# Shaping a nanobody against a Streptomyces integrase

The starting design was a nanobody (VHH) that rested against a helical surface of a Streptomyces integrase and laid its CDR3 loop alongside a short strand. The target sequence may represent just one domain of that protein.

Target: MDPNTFPRDLVEAQTAWYDAYWQLASASPANGTATYRRRLQELSRIIAGHPYWQTPAGTPAARMALKELARIQVRP

Starting nanobody: QVQLQESGGGVVGPGGSLRLACAFSGRTSSIKVAAWFRQTPGEERDFVAAIKLSDGRQSYGDFVEGRFTITRDNAKNTVNLQMNFLKPEDTADYYCAAFAVLDEGGSKLYWGQGTQVTVSS

Structure prediction before any mutation:
């Protein structure tokens, strides 16, 4: 199997998604969680709609690998 | 580039243990995360475990339920998967994966050729 190369903007979006997720998880109700929720929604749209997924390399396994690659790199 | 070679697969009975190893060669300094995935015929690969090579932080798929442990040996460029309390559902080809950061900021995913684990009564 040829190695997959993930585009920089896709990697950055997935990483930012986990960063916003952890910030939302650590926010108190009084501290404006709406901003983090909007950011997560925006990033989810960018990731799901990314052209990479329309290429032959954009398999379900590649999607799972991108998520795990980004998640483990972002501190909880 | 990076090459991966898995070893340690085999046949065991339910409740048994196996230890898989993945050896890296080539430009190993670019590798940031090592992982194990598994695949049964007719299905897509499923996530088993990952380890961040810089600090040893681990991640596991939900089905692991504490039965597997991923470890690293950076000096030997290897990653291991200790698999305990194996169930027939764990029967699969197990693939090592390496995630390397590229100079331009993207990431490259390398796969090994796989090692078969069979759990049968």
């Amino acid at each position: 199997m040829d190695p997959n190369t993930f585009p920089r903007d896709l990697v950055e979006a997935q990483t930012a998604w986990y960063d916003a997720y952890w910030q939302l998880a650590s926010a108190s109700p009084a501290n404006g969680t709406a901003t983090y929720r909007r950011r997560l929604q925006e990033l989810s749209r960018i990731i799901a709609g990314h052209p990479y997924w329309q290429t032959p390399a954009g398999t379900p396994a590649a999607r799972m690998a991108l998520k795990e690659l980004a998640r483990i790199q972002v501190r909880p | 580039q990076v090459q991966l070679q898995e070893s340690g697969g085999g046949v065991v009975g339910p409740g048994g243990s196996l230890r898989l190893a993945c050896a890296f060669s080539g430009r190993t300094s670019s590798i940031k995360v090592a992982a194990w995935f598994r695949q049964t015929p007719g299905e897509e690969r499923d996530f088993v475990a990952a380890i961040k090579l810089s600090d040893g932080r681990q991640s596991y798929g939900d089905f692991v339920e504490g039965r597997f442990t991923i470890t690293r040996d950076n000096a030997k460029n290897t990653v291991n998967l200790q698999m305990n309390f194996l169930k027939p559902e764990d029967t699969a080809d197990y693939y090592c994966a390496a995630f390397a950061v590229l100079d331009e900021g993207g990431s490259k995913l390398y796969w090994g050729q796989g090692t078969q684990v069979t759990v049968s009564s």

All structures and outcomes here are computational predictions, and none was measured in an assay.

The binder's V33 (CDR1), F37 and F47 (framework), K52 (CDR2) and F99 (CDR3) covered helical target residues between M64 and Q73, while R57 and S59 of CDR2 added hydrogen bonds. Along the strand, binder S107 and L109 paired their backbones with those of target F6 and N4.

Each variant was built from and compared with the best design so far, called the reference. All replacements were in the binder.

## 1. G106L and S107V

G106L with S107V was a predicted improvement on the starting design. In CDR3, G106 had only grazed the target, whereas leucine lay against target M1, T5 and P7. Binder V107 kept the backbone hydrogen bond to target F6 and added packing against F6, V11 and L69. Covering this largely nonpolar surface probably helped, though neither replacement was tested alone. Both were carried forward.

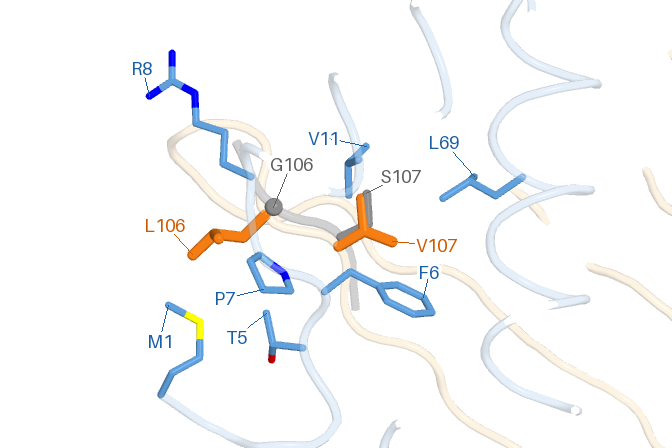
G106L and S107V near target M1, T5, F6, P7, V11 and L69, with old side chains gray, new ones orange and target residues blue. Dashes in these pictures mark polar contacts in a single prediction; the description keeps to bonds found in a majority of the models.

## 2. V107I

V107I was predicted to leave the binder about as potent as the reference. Isoleucine made the same backbone bond and touched the same target residues, F6, V11 and L69. Its extra carbon apparently added little, and valine stayed.

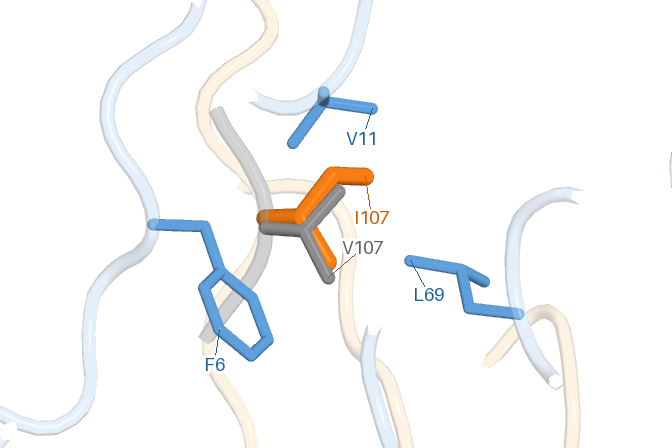
V107I beside target F6, V11 and L69.

## 3. A50R and R57V

In the A50R and R57V variant, predicted binding was far weaker than in the reference. In CDR2, A50 had sat at the edge of target I72, while R57 had packed against that residue and hydrogen-bonded to its backbone. The variant could not be placed reliably, so crowding by the new arginine and loss of the hydrogen bond are only possible explanations.

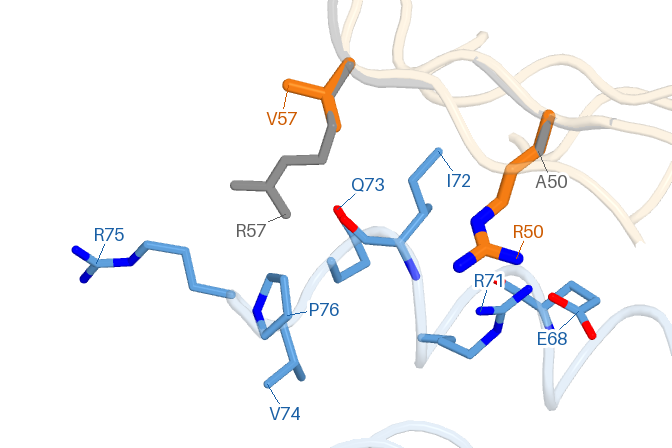
A50R and R57V laid onto the earlier design's pose, near target E68, R71, I72 and R75.

## 4. V33H and V107I

V33H with V107I was a large predicted regression. In CDR1, histidine kept valine's contacts with target L69 and I72 and added Q73. Binder position 107 kept its partners, but neighboring L106 lost target P7. Since V107I alone had been neutral, suspicion falls on the polar histidine beside nonpolar target L69, although the contacts hardly explain so large a drop.

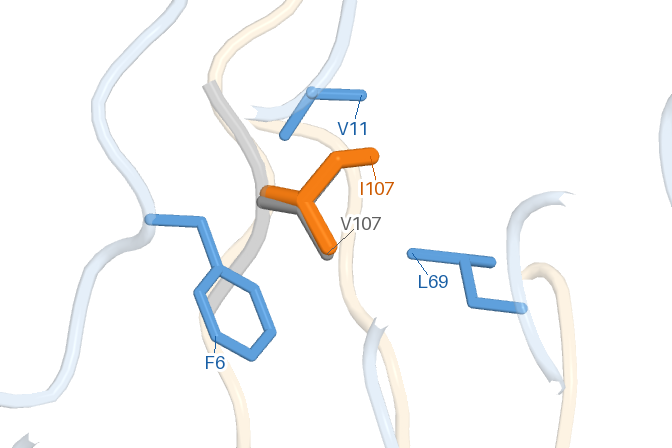
The V107I replacement with target F6, V11 and L69.

## 5. K52A and G105L

K52A and G105L were predicted to make the binder far less potent. Binder K52 had leaned on target I72, and G105 in CDR3 had just brushed target R8. No dependable pose emerged. Trimming the lysine may have removed useful packing, or leucine may have strained a loop that relied on glycine's flexibility.

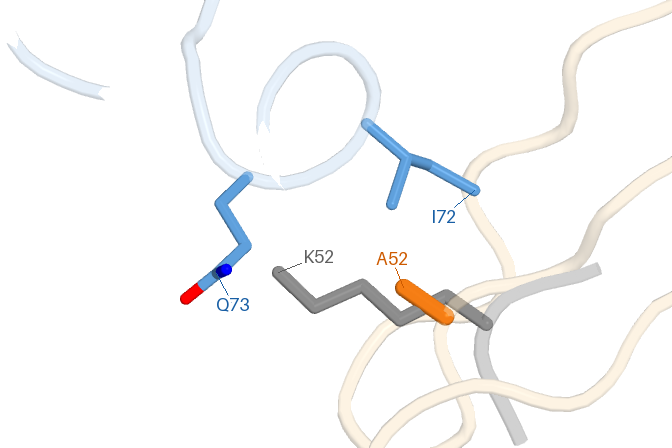
K52A beside target I72 and Q73.

## 6. V107L

In the V107L variant, modelled binding was weaker than in the reference. The backbone bond survived, but leucine packed only against target V11, giving up F6 and L69, and binder L106 lost target P7. Valine and isoleucine both branch at the beta carbon, a shape that favors strands and seemed to fit this spot better.

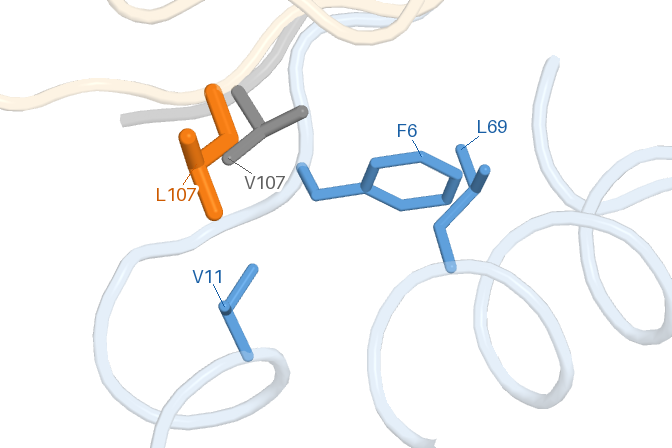
V107L among target F6, V11 and L69.

## 7. A50W

A50W was a large computed step back from the reference. Alanine had made only glancing contact with target I72, and the tryptophan variant had no trustworthy pose. There was probably too little room for a rigid double ring between this part of CDR2 and the target helix.

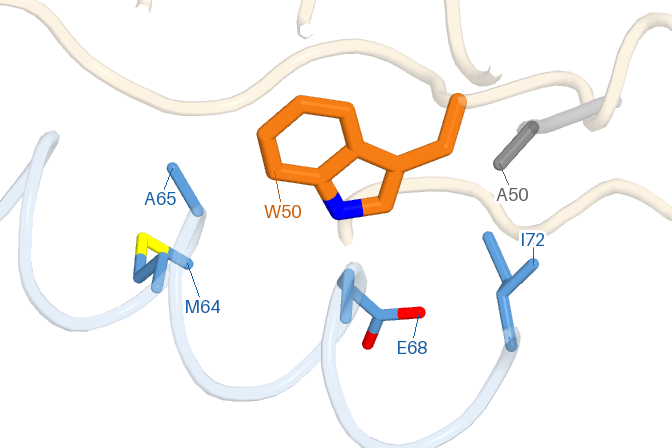
A50W near target M64, A65, E68 and I72.

## 8. F99H

F99H was expected to leave the binder far less potent than the reference. The CDR3 phenylalanine had covered target A65 and L69, and with histidine the complex could not be modelled with confidence. Those nonpolar side chains offer no hydrogen-bond partners, which may make a polar ring costly to bury against them.

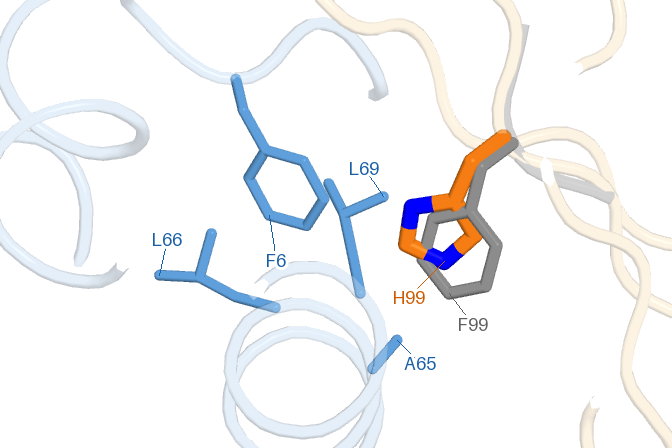
F99H near target F6, A65, L66 and L69.

## 9. A50E and R57Y

In the A50E and R57Y variant, predicted binding was about as strong as in the reference. Binder E50 packed against target E68 and I72 and formed a salt bridge with R71, at the price of sitting near E68's negative charge. Binder Y57 lost arginine's hydrogen bond but lay against target I72 and R75. Gains and costs may have cancelled, and neither replacement was kept.

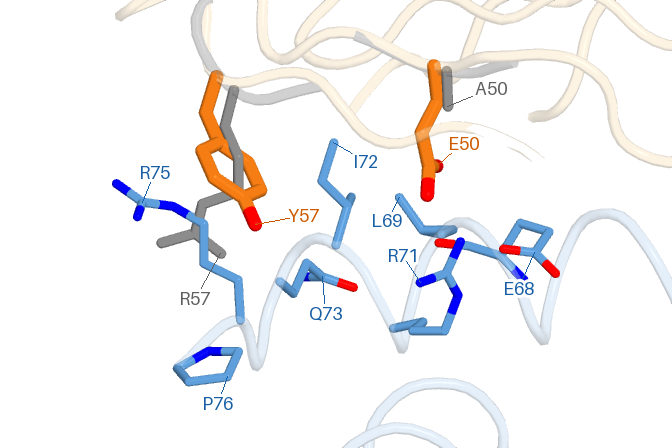
A50E and R57Y with target E68, R71, I72 and R75.

## 10. I51V and F99W

I51V with F99W was a predicted regression. Position 51 in CDR2 scarcely reached target I72 with either side chain. Binder W99 retained packing on target A65 and L69 and even hydrogen-bonded to the A65 backbone, while binder L106 lost target P7. The larger ring may have disturbed CDR3, but an internal effect of I51V cannot be excluded.

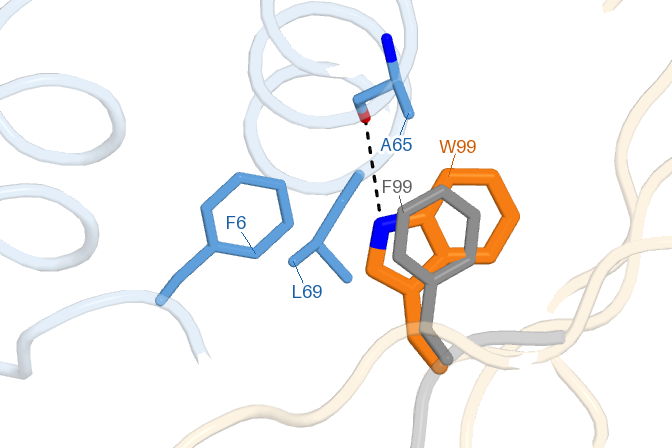
F99W beside target F6, A65 and L69.

## 11. F99P

F99P was predicted to make the binder more potent than the reference. Where phenylalanine had touched target A65 and L69, proline met L69, I72 and Q73, and the pose shifted. Binder F37 moved from target M64 and A65 to E68 and I72, and binder A35 also reached target I72. The smaller nonpolar residue seemingly let the nanobody settle around that isoleucine. This variant became the reference.

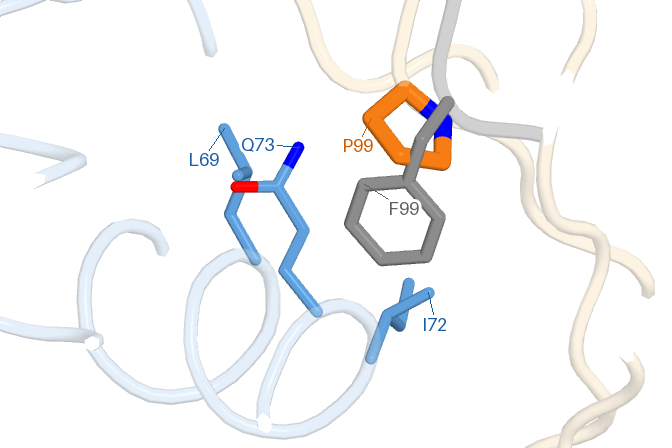
F99P with target L69, I72 and Q73, the old binder laid onto the new pose.

## 12. G105D and V107I

In the G105D and V107I variant, computed binding roughly matched the reference. Binder D105 kept glycine's backbone hydrogen bond with target R8 but formed no salt bridge to it. Binder I107, like valine in this pose, packed against target R8, V11 and L69. The interface changed little, and the reference stood.

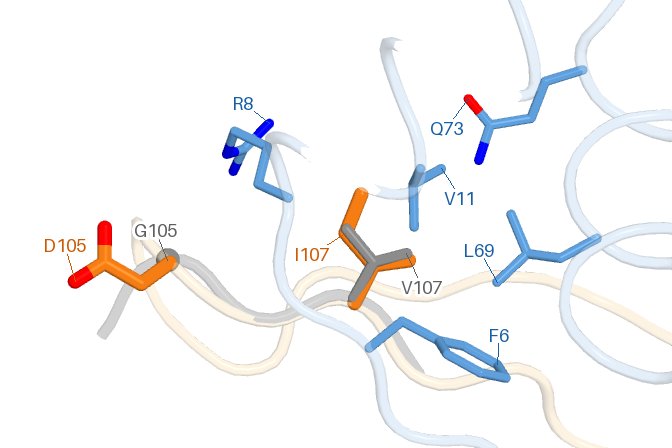
G105D and V107I near target F6, R8, V11 and L69.

## 13. L106E and V107I

L106E with V107I brought a steep predicted decline. Binder L106 had rested on target T5, and V107 on target R8, V11 and L69, but the variant yielded no reliable pose. As V107I had been tolerated before, glutamate was the likelier cause, perhaps because it put a charge where nonpolar packing was useful.

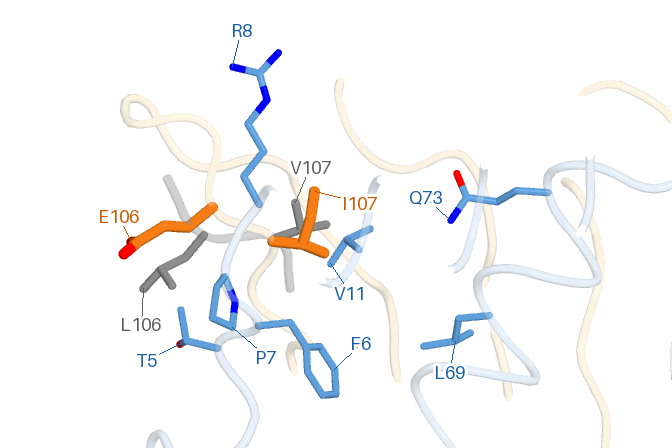
L106E and V107I near target T5, F6, P7, R8 and V11.

## 14. G105T and L106F

G105T and L106F were predicted to render the binder less potent. Binder T105 preserved the backbone bond to target R8, and F106 added target P7 to leucine's contact with T5. However, the pose shifted: binder A35 and F37 let go of target I72, and F37 returned to target M64 and A65. That loss may have outweighed the local gain.

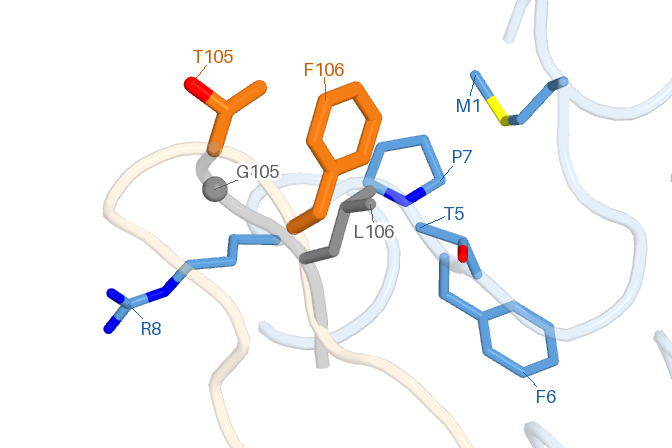
G105T and L106F along target M1, T5, F6, P7 and R8.

## 15. L102R and L109I

In the L102R and L109I variant, modelled binding was far weaker than in the reference. Position 102 in CDR3 stayed on the fringe, near target T5. Binder I109 kept the backbone bond to target N4 and packing on L69, but traded E68 for F6 and A65. Framework residues F47 and W111 lost target R71 and E68, respectively. Those losses could have mattered, though neither replacement can be singled out.

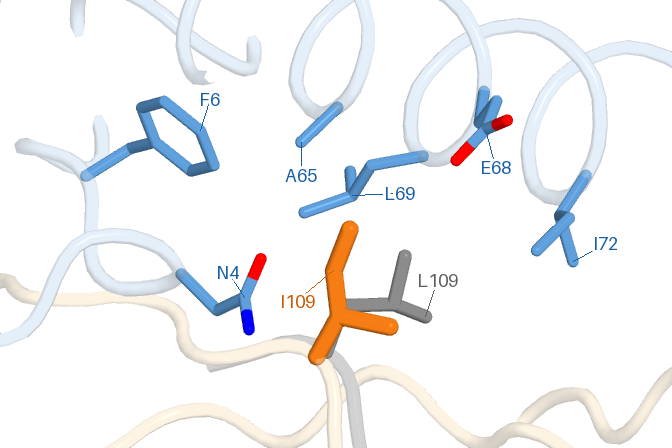
L109I among target N4, F6, A65, E68 and L69.

## 16. P99V and V107I

P99V with V107I was a large predicted regression from the reference. Binder V99 held target L69 but lost proline's contacts with I72 and Q73. Binder I107 packed against target F6 and V11, leaving R8 and L69. The pose shifted, and binder A35 and F37 again came away from target I72, a plausible reason for the decline.

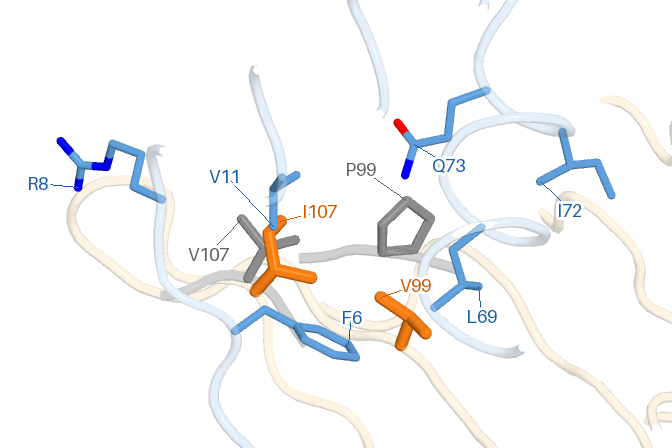
P99V and V107I with target F6, V11, L69, I72 and Q73.

## 17. V33Y and P99V

V33Y and P99V were predicted to make the binder more potent than the reference. Binder Y33 reached target Q73 as well as I72, where valine had touched only I72. Binder V99 gave up target Q73 but held L69 and I72, and binder A50 now packed against target I72 too.

P99V had fared badly alongside V107I, so its effect appears to depend on its company. Tyrosine may have supplied the coverage that proline left behind. Both replacements entered the reference.

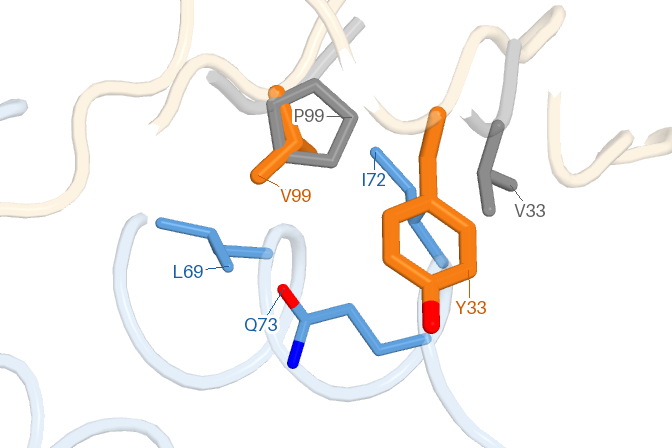
V33Y and P99V against target L69, I72 and Q73.

## 18. Y33H and G105D

In the Y33H and G105D variant, expected binding was about as strong as in the reference, which was retained. Binder H33 kept tyrosine's contacts with target I72 and Q73, and D105 kept the backbone bond to target R8. Unlike in variant 4, the histidine did not pack against target L69, which may explain why it was tolerated here.

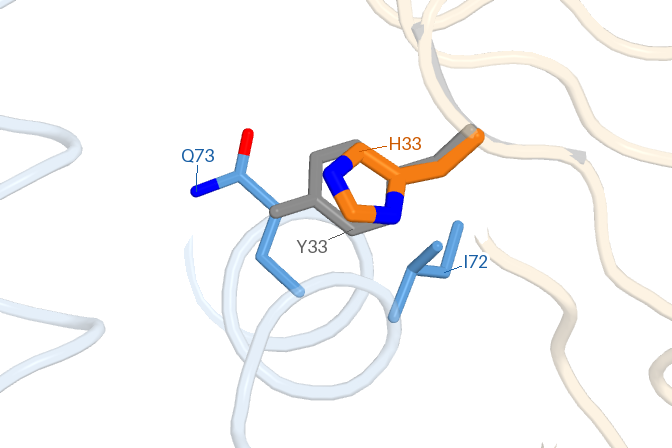
Y33H beside target I72 and Q73.

## 19. R57P and L106M

R57P with L106M produced essentially no predicted change. Binder P57 still packed against target R75, and the close approach of binder R57 and K52 to that positive charge was gone. Binder M106 extended leucine's contact with target T5 to F6 and P7. The contacts do not explain why these changes brought no gain. Neither was kept.

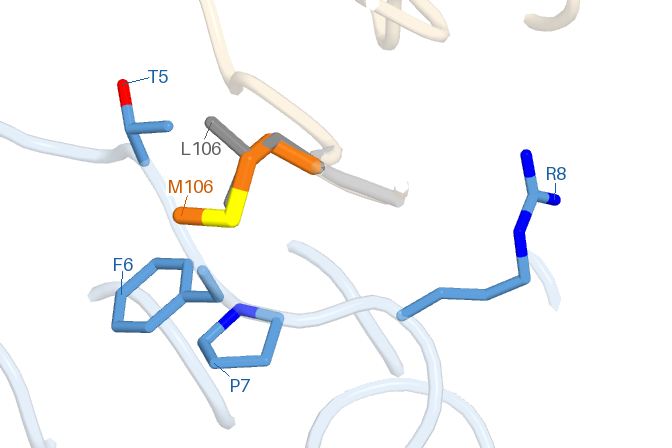
L106M along target T5, F6, P7 and R8.

## The final design

The best design overall was variant 17: QVQLQESGGGVVGPGGSLRLACAFSGRTSSIKYAAWFRQTPGEERDFVAAIKLSDGRQSYGDFVEGRFTITRDNAKNTVNLQMNFLKPEDTADYYCAAVAVLDEGLVKLYWGQGTQVTVSS

It differed from the start by V33Y, F99V, G106L and S107V. Its predicted binding was far better, and its interface was modelled with confidence.

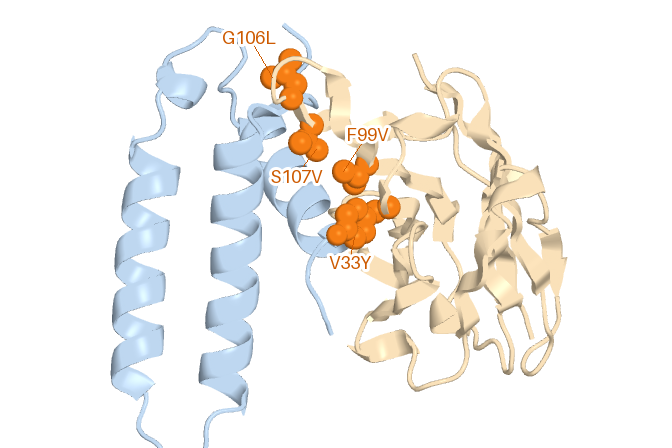
The final complex, with the target pale blue, the binder pale orange and side chains that differ from the start as orange spheres.

## What this target wants from a binder

Along the target's strand, the predictions favor backbone pairing from binder positions 105, 107 and 109 to target R8, F6 and N4. Binder position 107 did best with a beta-branched valine or isoleucine reaching target V11 and L69. Position 106 suited a flexible nonpolar side chain, leucine or methionine, over target T5.

On the helix, they favor covering target L69 and surrounding I72 with binder positions 33, 35, 37, 50 and 99. That meant a compact nonpolar residue at 99: proline, or valine when paired with a ring at 33 that reached target Q73. Alanine was enough at 35 and 50, alongside phenylalanine at 37.

The predictions argue directly against binder W50, H99 and L107. Evidence from paired replacements also counsels caution with E106 or F106, W99, a histidine at 33 pressed against target L69, and the combinations A50R/R57V, K52A/G105L and L102R/L109I. An added contact was no guarantee of better predicted binding, particularly when the binder slid away from target I72.